Nanobody substitutions against single-stranded DNA-binding protein

Target, single-stranded DNA-binding protein: MNNVVLIGRLTKDPELRYIPQSETAVANFTLAVDRPLAKEKTADFIRIVAFGKTAELCERFLVKGRLVGVQGRIQTGSFKAQSGETKYTTEVYADRVEFLEWGDKGGSDNEERKTKPSQMIPEGFQALEDDDDIPF

Starting nanobody, numbered sequentially along the chain: QVQLVESGGGLVQSGDSLRLSCTASGRTSGLILMGWYRQAPGKRRELVADILRNGGTKYADSVKGRFTISRDNTKDTVYLQMNSLKPEDTAVYYCNAFDQRLNEDYWGKGTQVTVSS

Predicted structure:
């Protein structure tokens, strides 16, 4: 039995790609999920993968900072890094995505393109995408 | 099993308005998204507008400010108010709905909109 339910905020905009042969859409994003009993403000950063139409909806309707619910399954994997070290991955494959916020001021354009400082915050986000630096 | 029925298409003059409607019937409780696509002769089908059950909307750039999508969840009906119509809006308009739980897309048969100059 493998089932997980998460509520959290995106750390950056989703990345959308298509599998070449099937043209199946794949969306990748990371949720920051607050720890409810932590004495300090602490979040877990959980990688999410969505497929098909759900992936397209994620790219279309989600942006950095958006609150979202995910119900899915934990998927583990491993690969050999260029150093020869085995790296382990843990992702949640989304079966359902619940869109919990909508109606940002300013419409469809992303105002962060005009505000360079918000892009600098994603630098910490990029470090969180690096498996080597995160002791999960 | 969801059936989608469009209505409201027709022939109008440039600058006129039309209102399309699409009613879903069957197992509609899972329809997270409803929306409209259109296909002109010789062109690919393109998204016009989508609306989530919670009211979130997206529009194609070509229709922003002219078209408005809305949704009545109690009637399982989506509407497209099309204002300031142009000849380039001429197309067959298709209703679309997505059930995320079943991972199923549903399509209507389409309704013709023709805008004469």

All structures and effects were computed by comparing predicted complexes, and none was measured.

Design 1 carried G56N in CDR2 and Q100E in CDR3. Predicted direction for binding: steeply downward. Binder G56 had grazed target F61 and W102, while binder Q100 had rested on target R96 and V97 and hydrogen-bonded to T54 and the V97 backbone. Glutamate lacks glutamine's hydrogen-bond donor, which may have mattered, but the variant could not be placed reliably. The starting sequence remained the working design.

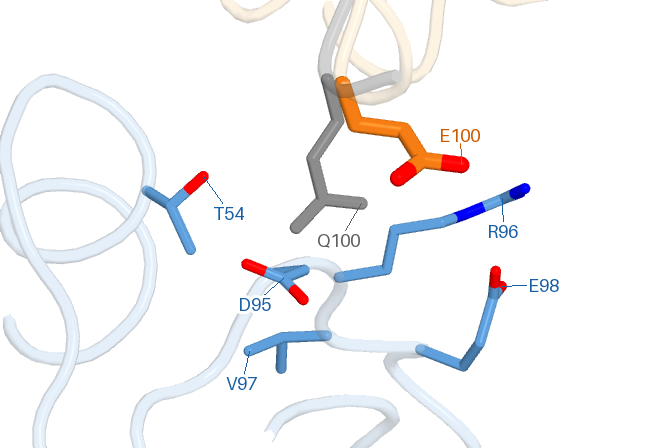
Q100E laid onto the earlier pose near target T54, R96 and V97, with the old side chain gray, the new one orange and target residues blue. In every panel, a dashed line is a polar contact in that particular model; the text follows the consensus of the predictions, so the two can differ.

Design 2 made L52I and T57S in CDR2. With these applied, predicted binding was maintained. Binder I52 lay against target F61 and F99 as leucine had, and position 57 stayed peripheral. In a shifted pose, binder R53 gained a salt bridge to target E98, while binder K58 and N96 lost contacts with target R60 and K53, respectively. Neither substitution was kept.

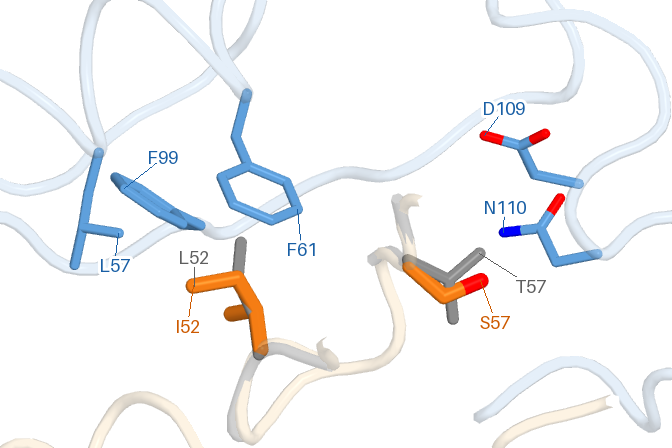
L52I and T57S with target L57, F61 and F99.

Design 3 paired D50E with L52F in CDR2. The prediction flagged an affinity loss. Binder E50 kept the salt bridge to target R60 and reached F61, and binder F52 added target L57 and W102 to its neighbors. The pose moved, however, and binder L33 came off target F61, so the larger side chains may have displaced existing packing. The pair was dropped.

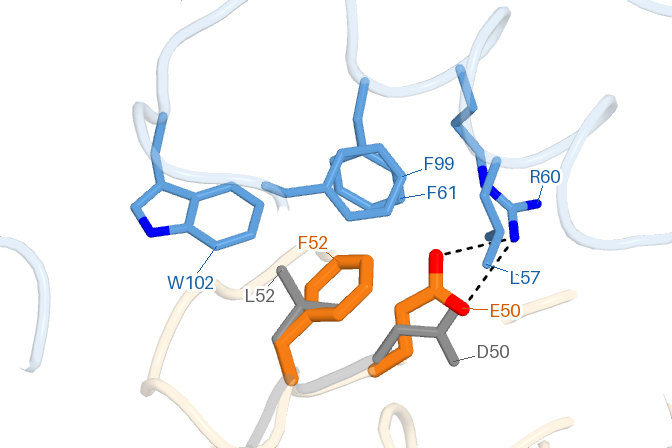
D50E and L52F with target L57, R60, F61, F99 and W102.

Design 4 introduced T57L in CDR2 and F98W in CDR3. Bearing these substitutions, the binder was predicted to bind less strongly. Its position 57 still only brushed the target. Binder W98 retained phenylalanine's contacts with target K53 and L57 and added T54, so the contacts did not explain the decline. Neither was retained.

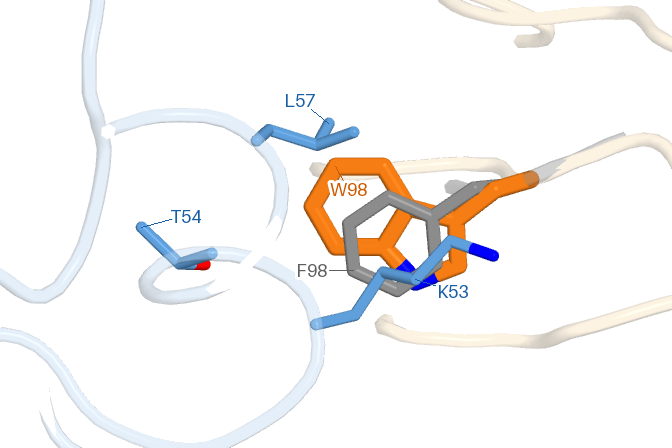
F98W with target K53, T54 and L57.

Design 5 combined L33W in CDR1 with K58I in CDR2. The thing to know was that they greatly weakened the modelled interaction. Binder L33 had sat against L57 and F61 on the target helix, and binder K58 against target R60 and F61. No dependable pose emerged. Tryptophan may have been too large beside the helix, though its effect was not isolated. Both were discarded.

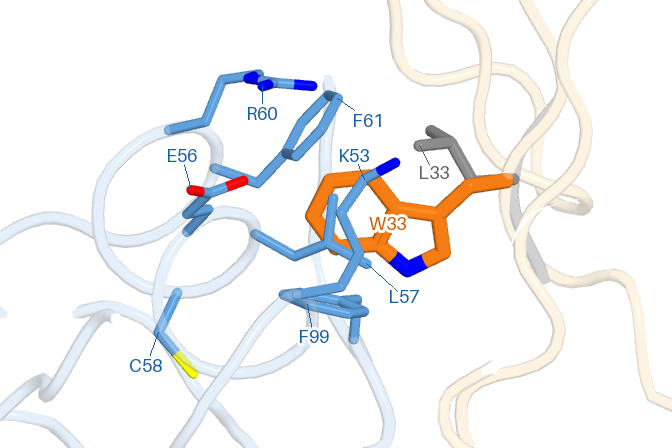
L33W laid onto the earlier pose, with target L57, R60 and F61.

Design 6 carried G55A in CDR2 and D105P in CDR3. I called the pair a loser for predicted binding. Proline removed the salt bridge from binder D105 to target K53, and binder A55 lacked glycine's faint contact with target W102. The binder took a different pose, plausibly because it had lost that charged anchor. The working design stood.

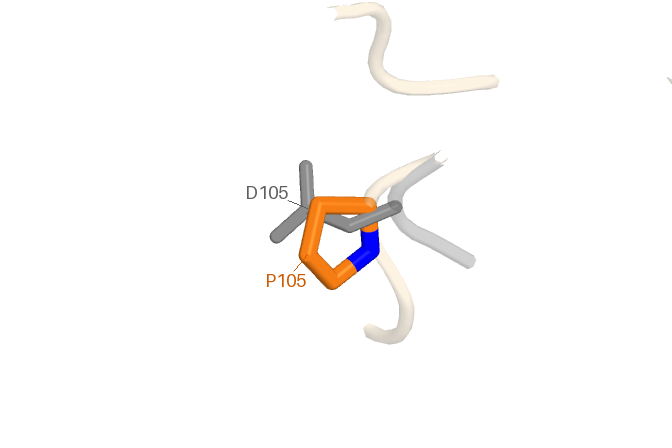
D105P, with the old binder laid onto the new pose.

Design 7 made L33G in CDR1 and N54S in CDR2. Expected direction for binding: sharply downward. Glycine removed the side chain that had met target L57 and F61, and serine shortened the one that had hydrogen-bonded to the target F99 backbone. Either could have been costly, but the pose was too uncertain to tell. Neither went forward.

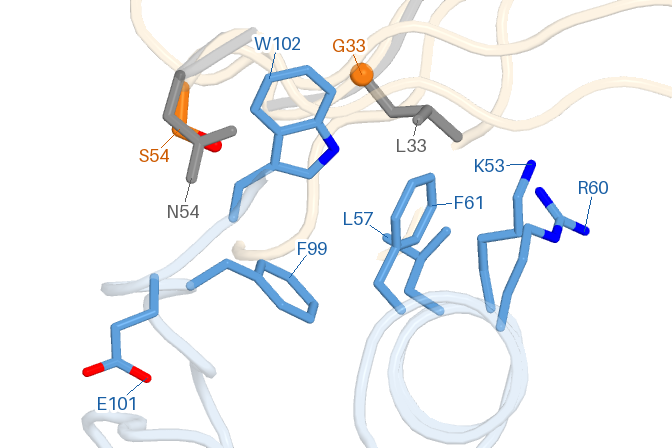
L33G and N54S laid onto the earlier pose, with target L57, F61 and F99.

Design 8 paired G56M in CDR2 with D105E in CDR3. With these applied, predicted binding was enhanced. Binder M56 settled against target F61 and W102, which glycine had only skimmed; a flexible, nonpolar side chain suits such aromatic surfaces. Binder E105 kept the salt bridge to target K53 and also leaned against it. As the pose adjusted, binder Y37 gained a hydrogen bond to target K53, and binder D50 met target F61. The credit could not be divided, and both substitutions entered the working design.

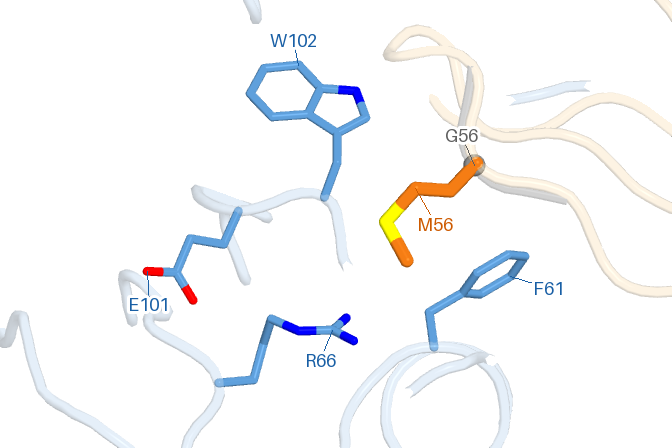
G56M with target F61, R66, E101 and W102.

Design 9 introduced S29A in CDR1 and Y59L in CDR2. The prediction flagged a possible no-op for affinity. Binder position 29 made no lasting contact either way. In a shifted pose, binder L59 touched target D109 and hydrogen-bonded to it through its own backbone, while binder T57 bonded to the target backbone at D109 and N110. These additions brought no evident benefit, and the pair was left out.

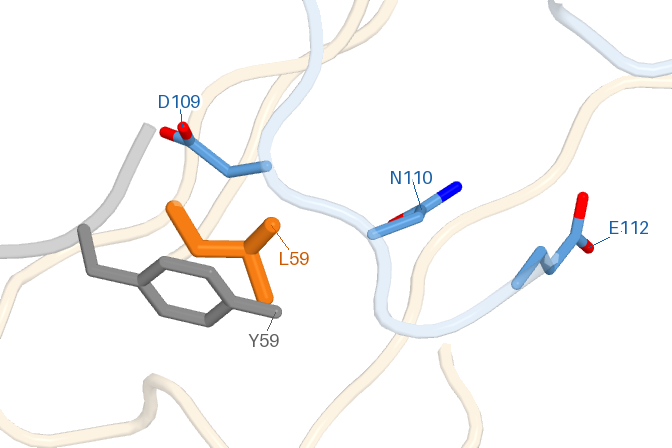
Y59L with target D109, N110 and E112.

Design 10 combined T57Y with F98M. Bearing both, the binder was expected to hold the target less strongly. Binder Y57 only grazed target W102 and E112, and binder M98 still met target K53 and L57. The pose shifted, separating binder framework residue L47 from target R60. As in design 4, a larger residue at 57 accompanied the replacement of F98, so the cause remained ambiguous. Both were dropped.

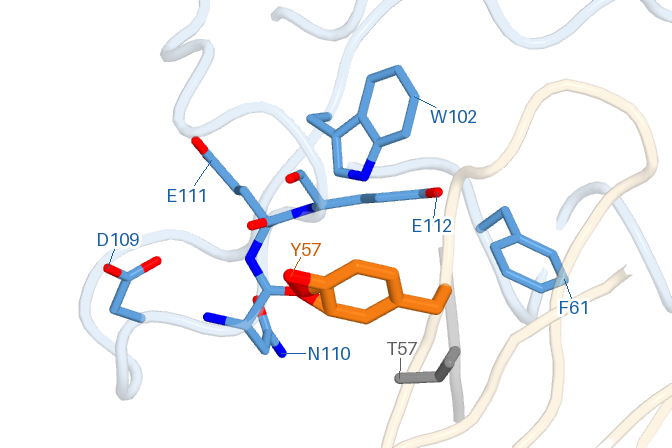
T57Y with target F61, W102 and E112.

Design 11 carried N54H in CDR2 and R101Q in CDR3. The main point was that they left the predicted binding strength about where it was. Binder H54 stayed against target W102, but its backbone hydrogen bonding moved from that residue to target K116 and Q119. Binder Q101 removed a positive charge close to target R96, along with most of the contact there. Gains and losses may have cancelled, and the working design was unchanged.

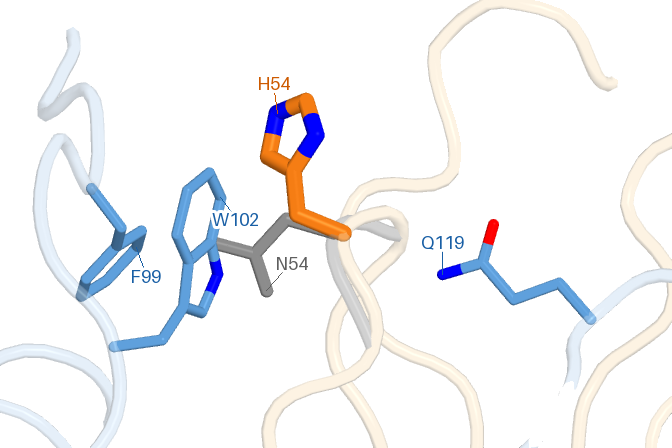
N54H with target F99, W102 and Q119.

Design 12 made G55L and M56K in CDR2. I rated the pair a heavy loser for predicted binding. Neither new residue held a contact, so the packing of binder M56 against target F61 and W102 was gone. The pose moved, taking binder L33 and D50 off target F61 and binder L47 off target R60, and bringing the like charges of binder K58 and target R60 together. New contacts by binder I32 and N103 did not compensate. Lysine's charge probably suited the aromatic patch poorly, though G55L may have contributed. Neither was kept.

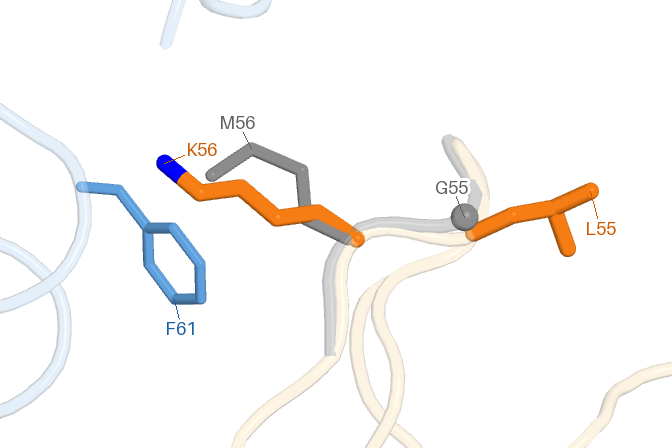
G55L and M56K with target F61.

Design 13 paired T57A with K58A in CDR2. Computed direction for binding: upward. Binder A57 remained at the margin, and binder A58 still fitted against target R60 and F61 in a shifted pose. Removing a long, positive side chain beside target R60 may have eased crowding or repulsion without sacrificing packing, although the substitutions were not separated. Both joined the working design.

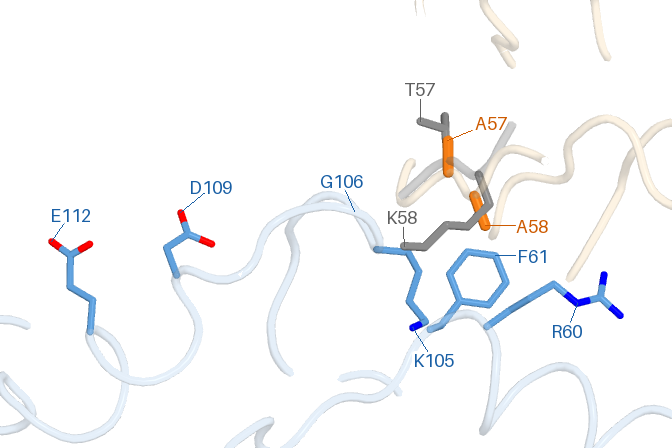
T57A and K58A with target R60, F61 and K105.

Design 14 introduced D50W and L52W. With these applied, predicted binding was greatly reduced. Binder D50 had supplied the salt bridge to target R60, and binder L52 had nestled against target F61 and F99. The variant had no trustworthy placement. Two bulky rings presumably overfilled this area while also removing the acidic partner for target R60. The pair was discarded.

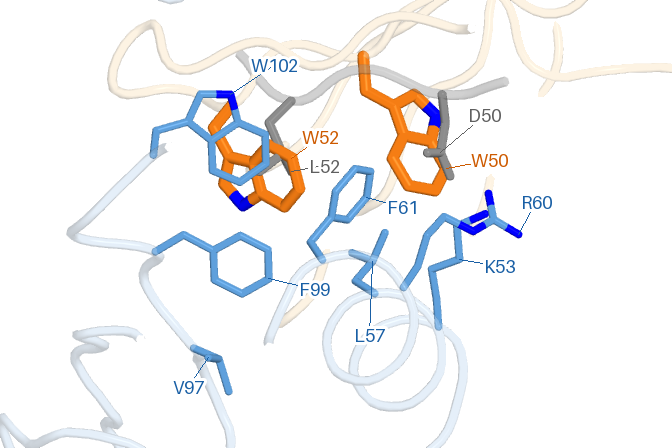
D50W and L52W with target L57, R60, F61 and F99.

Design 15 combined L33A in CDR1 with R53D in CDR2. The prediction flagged an affinity gain. Binder A33 kept target L57 but gave up F61, binder position 53 had no persistent contact before or after, and binder E105 lost its packing against target K53 while keeping the salt bridge. The contacts did not account for the gain, though a more negative binder might suit this lysine- and arginine-bearing site. Both were carried into the working design.

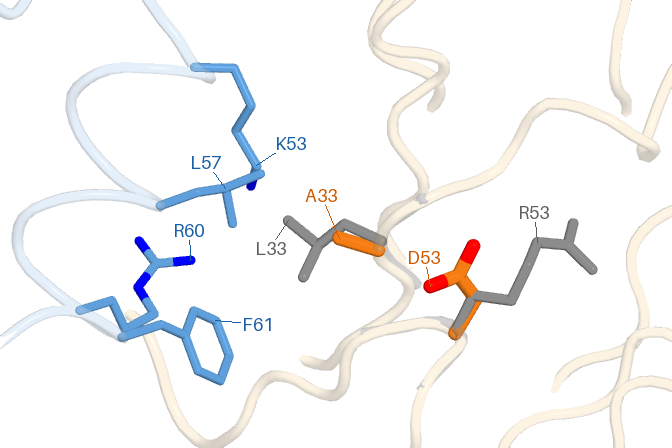
L33A and R53D with target K53, L57, R60 and F61.

Design 16 carried A58W and Q100T. Bearing these, the binder was modelled as binding less strongly. Binder W58 reached the same target residues as alanine, R60 and F61, in a shifted pose. The shorter binder T100 lost glutamine's hydrogen bond to the target V97 backbone and only brushed R96. That loss was a plausible cause, although bulk at 58 could not be excluded. Neither was retained.

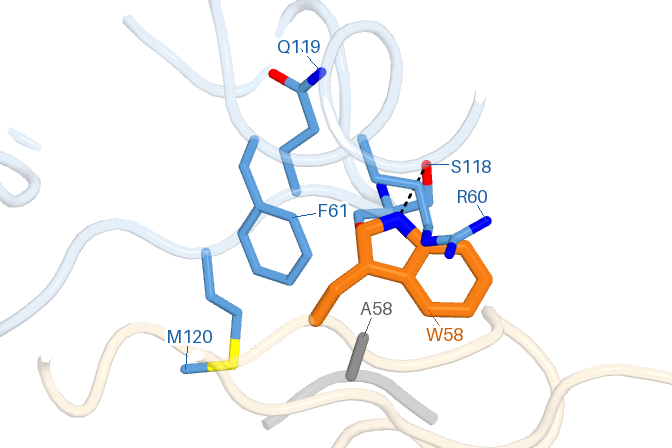
A58W with target R60, F61 and Q119.

Design 17 made A57T and A58V. The thing to note was that they left the predicted interaction about as strong as before. Binder T57 stayed peripheral and binder V58 lay against target R60 and F61. Binder Q100 and E105 regained packing with target V97 and K53, respectively. Tolerance of the restored threonine hinted that losing lysine had mattered more in design 13. The pair was not adopted.

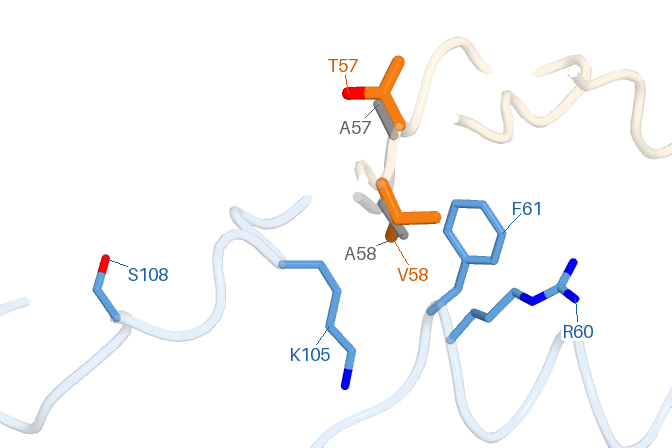
A57T and A58V with target R60, F61 and K105.

The best overall was design 15, carrying L33A, R53D, G56M, T57A, K58A and D105E. Its predicted binding was far better than that of the starting nanobody, with moderate confidence in the modelled interface.

Final sequence: QVQLVESGGGLVQSGDSLRLSCTASGRTSGLIAMGWYRQAPGKRRELVADILDNGMAAYADSVKGRFTISRDNTKDTVYLQMNSLKPEDTAVYYCNAFDQRLNEEYWGKGTQVTVSS

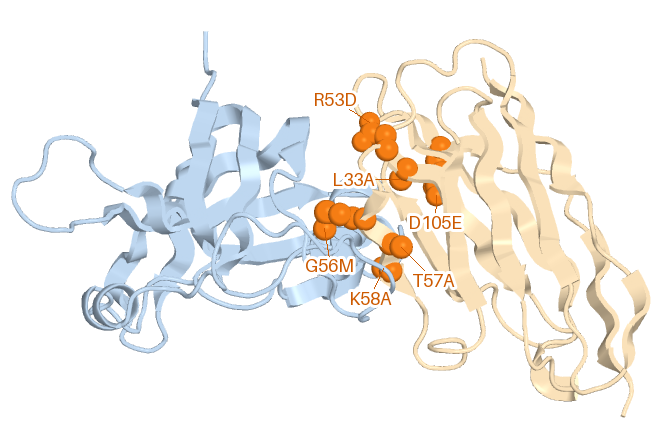
The whole final complex, with the target pale blue, the binder pale orange and side chains that differ from the start as orange spheres.

The predictions favored a binder that covered the target's nonpolar L57, F61, F99 and W102 with moderately sized side chains, here binder I32, L52, M56 and F98. Small residues suited the helix face: alanine at binder 33, and alanine or valine at 58. Acids at binder 50 and 105 paired with target R60 and K53, supported by binder L47 against the arginine and by hydrogen bonds from binder Y37 and N96 to the lysine. The amides of binder N54 and Q100 bonded to the target's strand backbone at F99 and V97.

The predictions disfavored designs with tryptophan at binder 33, 50 or 58, aromatics at 52, glycine at 33, lysine at 56, proline at 105, or replacements of F98 and Q100. Because substitutions came in pairs, each of these preferences remained an inference. Extra contacts toward the target's C-terminal region brought no predicted advantage; the favored designs combined close nonpolar packing with acidic partners for target K53 and R60.